# Redesigning a binder for [Ribosomal protein bS18]-alanine N-acetyltransferase

The target is [Ribosomal protein bS18]-alanine N-acetyltransferase from Gammaproteobacteria.

Target sequence: MTLSFESFNEQNLDPIYQVEISAQSHPMSNKVMLSCLGKRYFNSAIYCDGQLAGFYIGEFVLDESSLIEICIAPAFQGKGLGRQLMQHYIEHAQQKGAMSCWLEVRESNTAARKLYQALDYNEVDCRVNYYPTATGHEDAIIMCLYVM

Starting binder: MRRIVRILLSRIRGIEDIDPKSIEKIVKYIEELFNESGEEEFEDEIDENIEKIERILRSGDEEELEENFDVEELRIILRLLRILRHEFLRLRRR

Predicted structure:
């Protein structure tokens, strides 16, 4: 299995958007994803044996990064690629000068929370009723990694 | 808008230690930004002001905002604008 990482832009956003809608229960629209290609944002796609498998979008302001989106296409899930992609994101944020990395995750997403904890993220706060669900709302868990 | 801003301010660590006059000044700033634009233009204004304030805080550029706000107030405004931007990103999801 050969992994590679490549940034993406407006010109090759279409396949990235297909990953987003395939992987997320509440995907960003194409227009919203375009708005995350501006100056303070950074990204990378991950390719597995030459095939697009996933991506992340991060935001960097002053000395903090926020993870805006991360997903792995369903066909590539269960292969450890999520960990590889998160590690790449963290290193990318560090290279930009981030001293902390922040994310929000659904309380019910125990797999993602365990992955982030394994990467030394700590749960530091909760946002009550932050995420919509089919019948109401659920809390977001705020997690932070202090770099260094 | 004012009530929403105050709720979002409560998410900022240490906000309870900040001078209430500074808080009111910050709330008025966001309220004016919203009132002078429509909802769609407000999102663009958020992005523009995030970039402006970051520039001020990184390099000390002299701008009108610096005349009205000290460094601590600008850092709070920046965090508030980022919270608002992230809220709009969440609300625009399908």
């Amino acid at each position: 299995m050969t992994l590679s990482f490549e940034s993406f832009n407006e010109q090759n956003l279409d396949p990235i958007y297909q990953v987003e809608i395939s992987a997320q229960s509440h995907p960003m629209s194409n227009k919203v994803m375009l708005s995350c290609l501006g100056k303070r944002y950074f990204n990378s796609a991950i390719y597995c044996d030459g095939q697009l498998a996933g991506f992340y979008i991060g935001e960097f302001v002053l000395d903090e990064s926020s993870l805006i989106e991360i997903c792995i296409a369903p066909a590539f899930q269960g292969k450890g690629l999520g960990r590889q992609l998160m590690q790449h994101y963290i290193e990318h944020a560090q290279q930009k000068g981030a001293m902390s990395c922040w994310l929000e995750v659904r309380e019910s997403n125990t797999a993602a929370r365990k992955l982030y904890q394994a990467l030394d993220y700590n749960e530091v706060d909760c946002r009550v009723n932050y995420y919509p669900t089919a019948t109401g709302h659920e809390d977001a868990i705020i997690m932070c990694l202090y770099v260094m | 808008m004012r009530r929403i801003v105050r709720i979002l301010l409560s998410r900022i660590r240490g906000i309870e230690d900040i001078d209430p006059k500074s808080i009111e000044k910050i709330v008025k700033y966001i309220e004016e930004l919203f009132n002078e634009s429509g909802e769609e233009e407000f999102e663009d204004e958020i992005d523009e002001n995030i970039e402006k304030i970051e520039r001020i805080l990184r390099s000390g550029d002299e701008e009108e905002l610096e005349e009205n706000f000290d460094v601590e107030e600008l850092r709070i405004i920046l965090r508030l604008l980022r919270i608002l931007r992230h809220e709009f990103l969440r609300l625009r999801r399908r």

Every structure and every verdict below was computed by a model; none was measured in an experiment.

## Helix 4 over Cys36 and Ile68

The Leu89Val variant's engagement with the target likely faded relative to the starting design, which remained the incumbent. Binder residue 89 sits on helix 4, where Leu89 had packed against the target's Cys36 and Ile68. The shorter Val89 was modelled against Met28 and Val32 instead. Both side chains are greasy, so the loss probably reflects size: valine may be too short to fill the space beside Cys36 and Ile68.

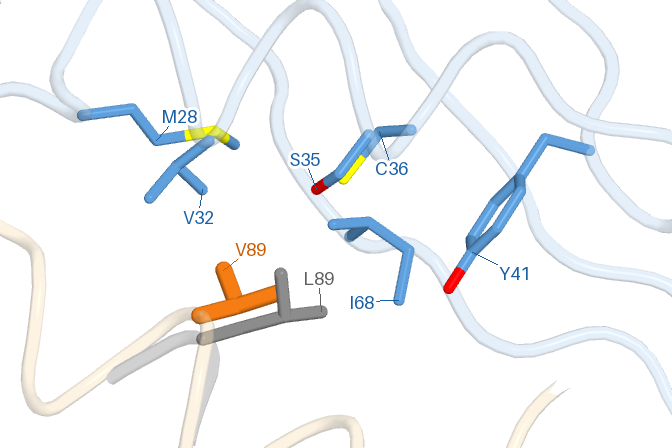
Leu89Val in close-up, with the old side chain in gray, the new one in orange and the target's residues, including Met28, Val32, Cys36 and Ile68, in blue. These views use one predicted model apiece and draw its polar contacts as dashes; some don't hold up in repeat predictions, and the text doesn't count them.

## Helix 3 beside Arg40 and Leu62

Against the incumbent, Ile50Asp + Arg58Gly + Glu87Ile likely lost on binding, and by a wide margin. In the incumbent, the binder's Ile50 and Arg58, both on helix 3, lay against the target's Arg40 and Leu62 respectively, and the Arg58 side chain also hydrogen-bonded to the backbone of Leu62. Glu87, on helix 4, only grazed Tyr130. The model found no trustworthy placement for the variant, so there are no new contacts to compare. Glycine has no side chain to replace what Arg58 did, which may have contributed, but the three edits cannot be separated.

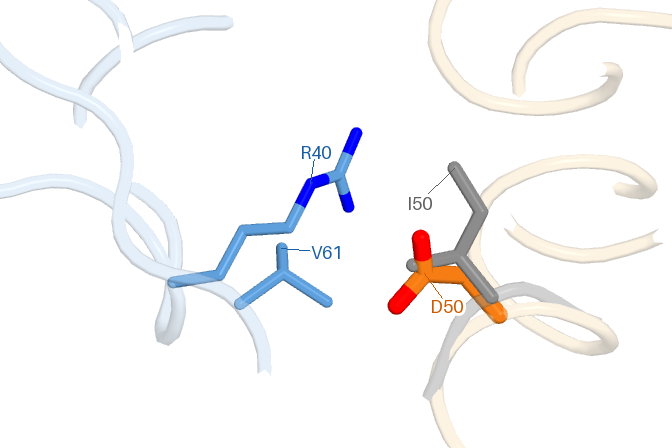
Ile50Asp, with the variant laid onto the earlier design's pose, near the target's Arg40 and Val61.

In the Asp47Trp + Glu54Tyr + Arg92Asn variant, recognition of the target was predicted to be much poorer than in the incumbent, which was kept. Asp47 had formed a salt bridge with the target's Arg40. Glu54, further along helix 3, had packed on Val61 and Leu62 while its side chain hydrogen-bonded to the backbone of Leu62. Arg92, near the end of helix 4, had rested on Val32. Once more the modelled complex did not settle. Tryptophan cannot supply the negative charge that Asp47 offered Arg40, a plausible part of the loss, though the other two edits may matter as much.

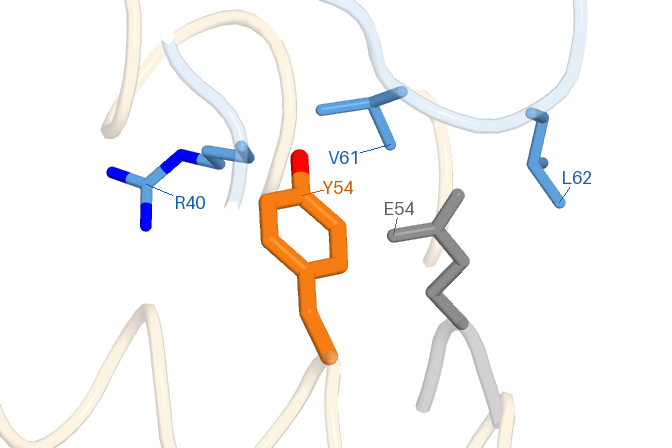
Glu54Tyr, with the variant laid onto the earlier design's pose, near the target's Arg40, Val61 and Leu62.

## Helix 4 facing Glu59, and the C-terminal loop

Predicted affinity for the Arg82Gln variant went up, and Gln82 was carried forward in a new incumbent. On helix 4, Arg82 had made salt bridges with the target's Glu59 and Glu64, a hydrogen bond to Ser66 and a packing contact with Val61. Gln82 kept the contact with Val61 and a hydrogen bond to Glu59, but the rest disappeared. On paper this is a poorer set of contacts, and they do not explain the gain.

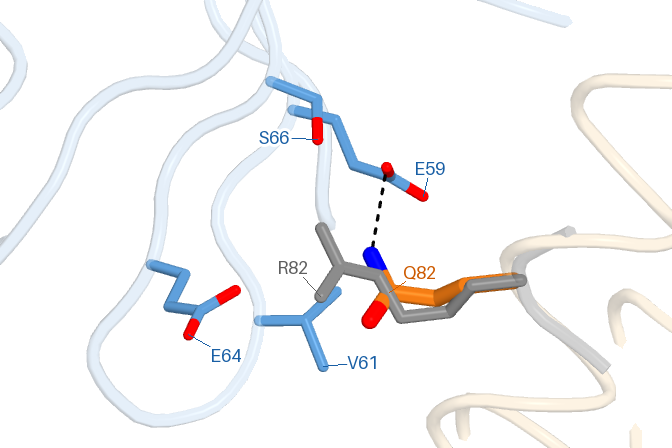
Arg82Gln in close-up, with the target's Glu59, Val61, Glu64 and Ser66.

Arg58Lys + Arg93Ser + Arg94Gln was expected to weaken the complex with the target, so none of the three was kept. Lys58 still packed on the target's Leu62 but lost the hydrogen bond to its backbone. In the C-terminal loop, Arg93 had formed salt bridges with Glu20 and Glu69, hydrogen-bonded to the backbone of His26, and packed on His26, Pro27 and Met28; Ser93 kept only a contact with Met28. Gln94 merely brushed His26, where the backbone of Arg94 had made a hydrogen bond. The binder's Arg85 also lost hydrogen bonds to Tyr41 and to the backbone of Ser35. Serine is short and uncharged, so it could not replace Arg93's salt bridges, but this variant alone does not show which edit did the harm.

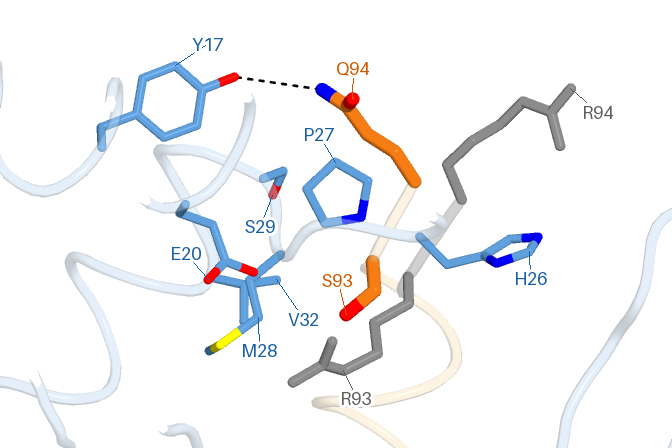
Arg93Ser and Arg94Gln in close-up, with target residues including Glu20, His26, Pro27 and Met28.

## Ser35, Tyr41 and the strand at Val61

The Arg85Tyr variant's engagement with the target likely faded badly, and Arg85 stayed in the incumbent. From helix 4, Arg85 had hydrogen-bonded to the target's Ser35, both side chain and backbone, and to Tyr41, despite lying close to the like-charged Arg40. Tyr85 only stacked against Tyr41. Elsewhere, the binder's Leu89 lost its contact with Ile68, and Arg93 lost its salt bridge with Glu20 and its hydrogen bond to the backbone of His26; a new contact between Ile50 and Val61 did not make up for this. The likely lesson is that polar contacts mattered more here than an aromatic surface or relief from Arg40's charge.

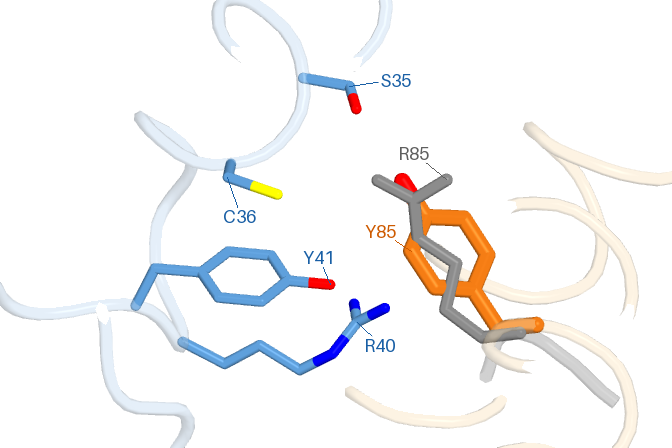
Arg85Tyr in close-up, with the target's Ser35, Cys36, Arg40 and Tyr41.

Against the incumbent, Glu54Trp + Gln82Asp + Arg94Thr likely lost on binding, again heavily. Glu54 had packed on the target's Val61 and hydrogen-bonded to the backbone of Leu62, Gln82 had hydrogen-bonded to Glu59, and the backbone of Arg94 had bonded to His26. No dependable pose emerged for the variant. Asp82 would place a negative charge near the negative Glu59, a reasonable suspect, but the bulky Trp54 changed at the same time.

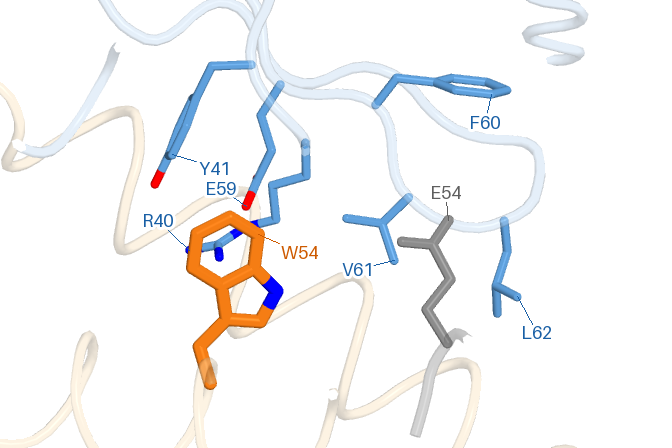
Glu54Trp, with the variant laid onto the earlier design's pose, near target residues including Glu59, Val61 and Leu62.

## Arg40, Pro27 and the edge at Arg127

In the Glu51Asp + Arg58Lys + Arg94Gln variant, recognition of the target was predicted to be better than in the incumbent, and all three edits were carried forward. Glu51, on helix 3, had only skimmed the target's Lys39; Asp51 formed a salt bridge with Arg40. Lys58 exchanged a hydrogen bond to the backbone of Leu62 for packing on that residue. Gln94 packed on Pro27 and paired with it backbone to backbone. The new salt bridge is a sensible candidate for the gain, though the edits were not tested singly.

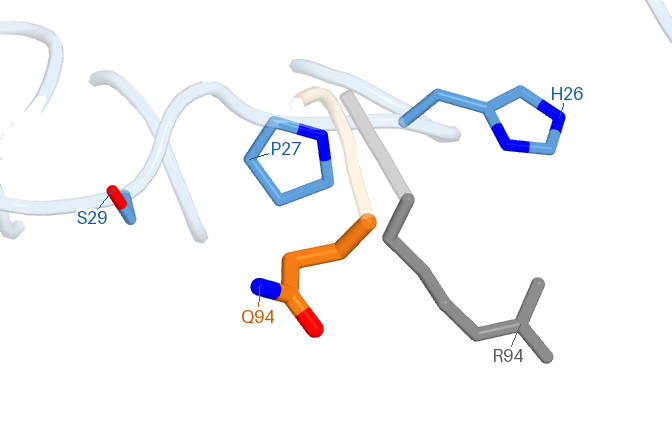
Arg94Gln in close-up, with the target's His26, Pro27 and Ser29.

Predicted affinity for the Leu8Glu + Glu87Ala + Arg92Leu variant went down sharply, and the incumbent stood. Leu8, on helix 1, had made no steady contact with the target, whereas Glu8 gained a salt bridge with Arg127. Ala87 touched Tyr130 as lightly as Glu87 had, and Leu92 still packed on Val32. These contacts look no worse than before, so they do not account for the result. A new salt bridge in a model is no guarantee of a better design.

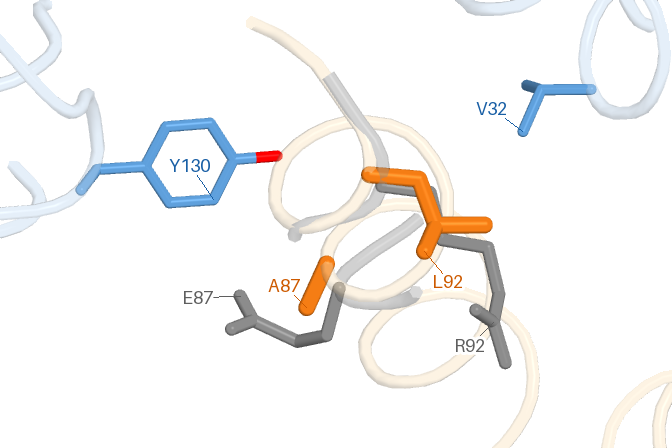
Arg92Leu and Glu87Ala in close-up, with the target's Val32 and Tyr130.

## Val61 and Leu62, and the acidic pair Glu20 and Glu69

Ile50Leu + Glu54Lys + Glu87His was expected to weaken the complex with the target severely, and it was not adopted. Ile50 had packed on the target's Arg40, Glu54 on Val61 and Leu62, and Glu87 had barely reached Tyr130. The model could not place the variant reliably. Ile50Leu is a mild change, while Glu54Lys reverses a charge, so the latter is the likelier source of trouble, without being proven so.

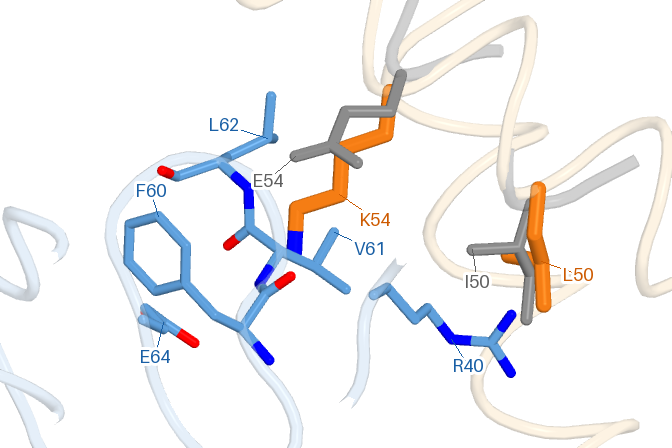
Glu54Lys and Ile50Leu, with the variant laid onto the earlier design's pose, near target residues including Arg40, Val61 and Leu62.

The Glu54Arg variant's engagement with the target likely faded by a large margin, and Glu54 was retained. With a single edit, the effect belongs to position 54. Glu54's packing on the target's Val61 and Leu62, and its hydrogen bond to the backbone of Leu62, gave way to a complex with no credible pose. A long, positively charged side chain appears unsuited to this largely greasy spot.

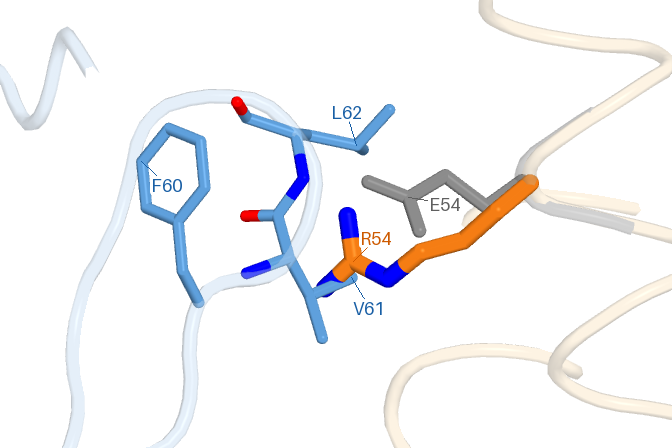
Glu54Arg, with the variant laid onto the earlier design's pose, near the target's Phe60, Val61 and Leu62.

Against the incumbent, Arg93Ser likely lost on binding, and by a wide margin, so Arg93 remained. Its salt bridges with the target's Glu20 and Glu69 vanished, as did the hydrogen bond to the backbone of His26. Ser93 only skirted His26, Pro27, Met28 and Val32, and the neighbouring Gln94 no longer packed on Pro27. Loss of the positive charge between two acidic residues is the probable reason. The result also makes Arg93Ser the likely culprit in the earlier variant that joined it to Arg58Lys and Arg94Gln.

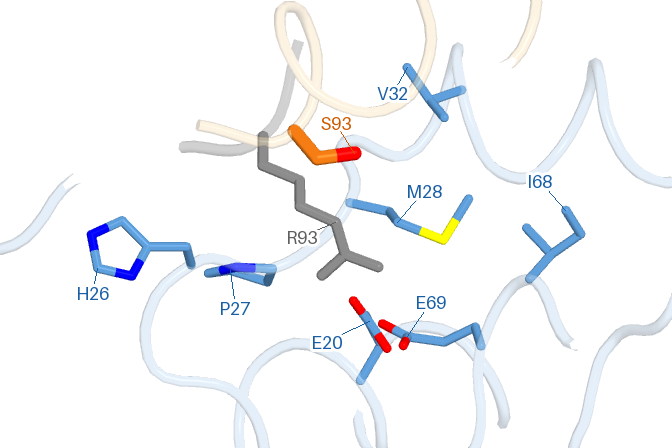
Arg93Ser in close-up, with target residues including Glu20, His26, Met28 and Glu69.

In the Glu54Ile variant, recognition of the target was predicted to be about equal to that of the incumbent, which kept Glu54. Ile54 packed on the target's Val61 but gave up both the contact with Leu62 and the hydrogen bond to its backbone, and the binder's Arg55 drew near the like-charged Lys39. Greasy packing may have offset the lost hydrogen bond. Position 54 therefore does not seem to require a negative charge.

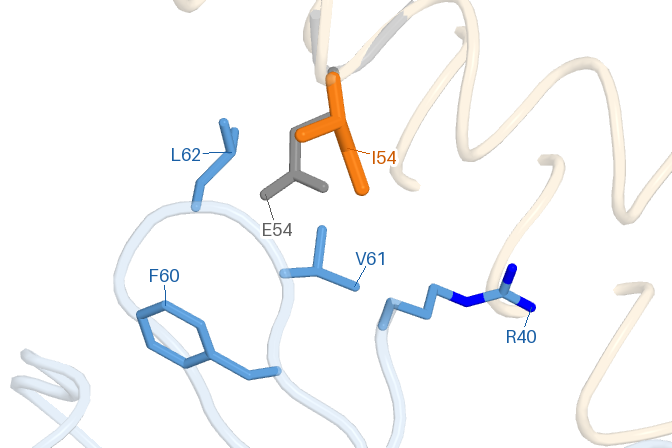
Glu54Ile in close-up, with the target's Arg40, Phe60, Val61 and Leu62.

## From Tyr130 to the C-terminal loop

Predicted affinity for the Arg75Ile + His86Gln + Arg90Thr variant went down, and the incumbent was unchanged. All three positions lie on helix 4. Arg75 had scarcely met the target's Leu62, and Ile75 made no steady contact. Gln86 kept the hydrogen bond to Glu59 but not the packing on Ile68. Arg90 had packed on Tyr130 and hydrogen-bonded to its backbone; Thr90 hardly reached it. Asp51 switched its salt bridge from Arg40 to Lys39, and Arg85 lost its bonds to Tyr41 and the backbone of Ser35. Threonine's shorter side chain probably explains the lost reach to Tyr130, but the overall decline cannot be assigned to one edit.

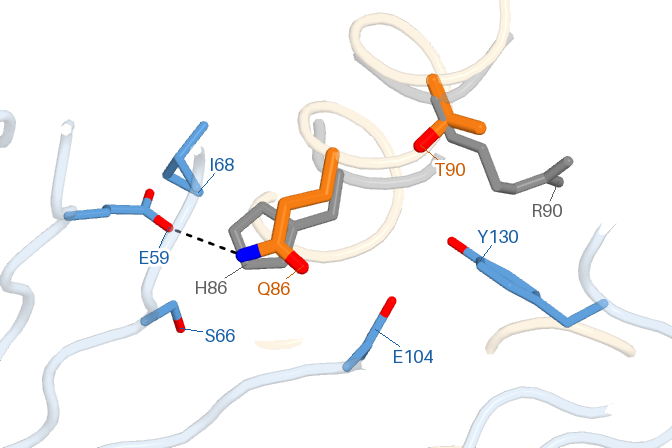
His86Gln and Arg90Thr in close-up, with target residues including Glu59, Ile68 and Tyr130.

Asp47Gly + Glu54Pro + Arg93Met was expected to weaken the complex with the target greatly, and it was set aside. The incumbent's salt bridges from Asp47 to the target's Arg40 and from Arg93 to Glu20 and Glu69 were both at stake, along with Glu54's contacts at Val61 and Leu62. No convincing pose was obtained. Two charged partners were removed, and proline tends to disrupt a helix; any of these could have contributed.

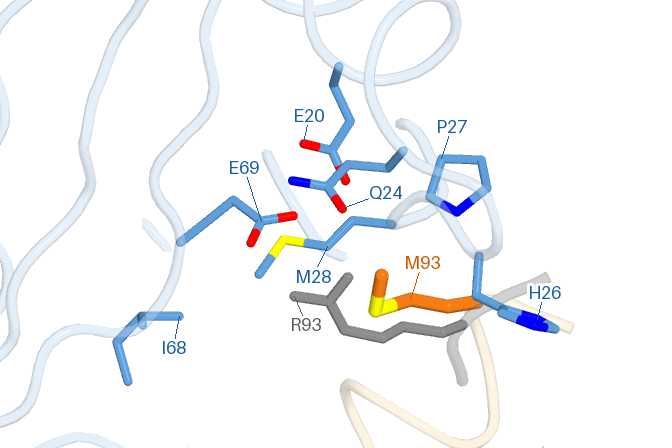
Arg93Met in close-up, with target residues including Glu20, His26, Met28 and Glu69.

## The assembled interface

The overall best was the incumbent carrying Glu51Asp, Arg58Lys, Arg82Gln and Arg94Gln, predicted to bind better than the starting design.

Final binder: MRRIVRILLSRIRGIEDIDPKSIEKIVKYIEELFNESGEEEFEDEIDENIDKIERILKSGDEEELEENFDVEELRIILRLLQILRHEFLRLRRQ

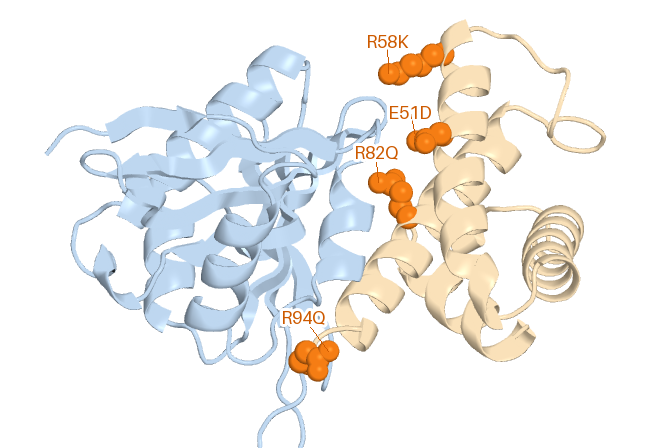
The whole final complex, with the target in pale blue, the binder in pale orange and the side chains that differ from the start as orange spheres.

## What this target wants from a binder

The predictions favor a positive, long side chain at binder position 93, where Arg93 meets the target's Glu20 and Glu69; serine there was costly even as the only edit. They also favor Arg85, whose hydrogen bonds to Ser35 and Tyr41 were not replaced by tyrosine's aromatic ring.

Facing Val61 and Leu62, position 54 tolerated glutamate or isoleucine but not arginine. Lysine, tyrosine, tryptophan and proline also appeared in failed predictions, always alongside other edits. At position 89, leucine was preferred to valine over Cys36 and Ile68.

Near Arg40, acidic side chains at positions 47 and 51 look suitable, although neither was tested alone. Opposite Glu59, glutamine at position 82 was favored over arginine, so more salt bridges did not mean a better prediction. Lys58 and Gln94 belong to a favorable combination, but their separate contributions are unknown, as are those of Ile50, His86, Arg90 and Arg92.

The edits to avoid most clearly are a short, uncharged residue at 93, an aromatic one at 85 and a positive one at 54. Contacts are a useful guide to such choices, but here they sometimes failed to explain the predicted outcome.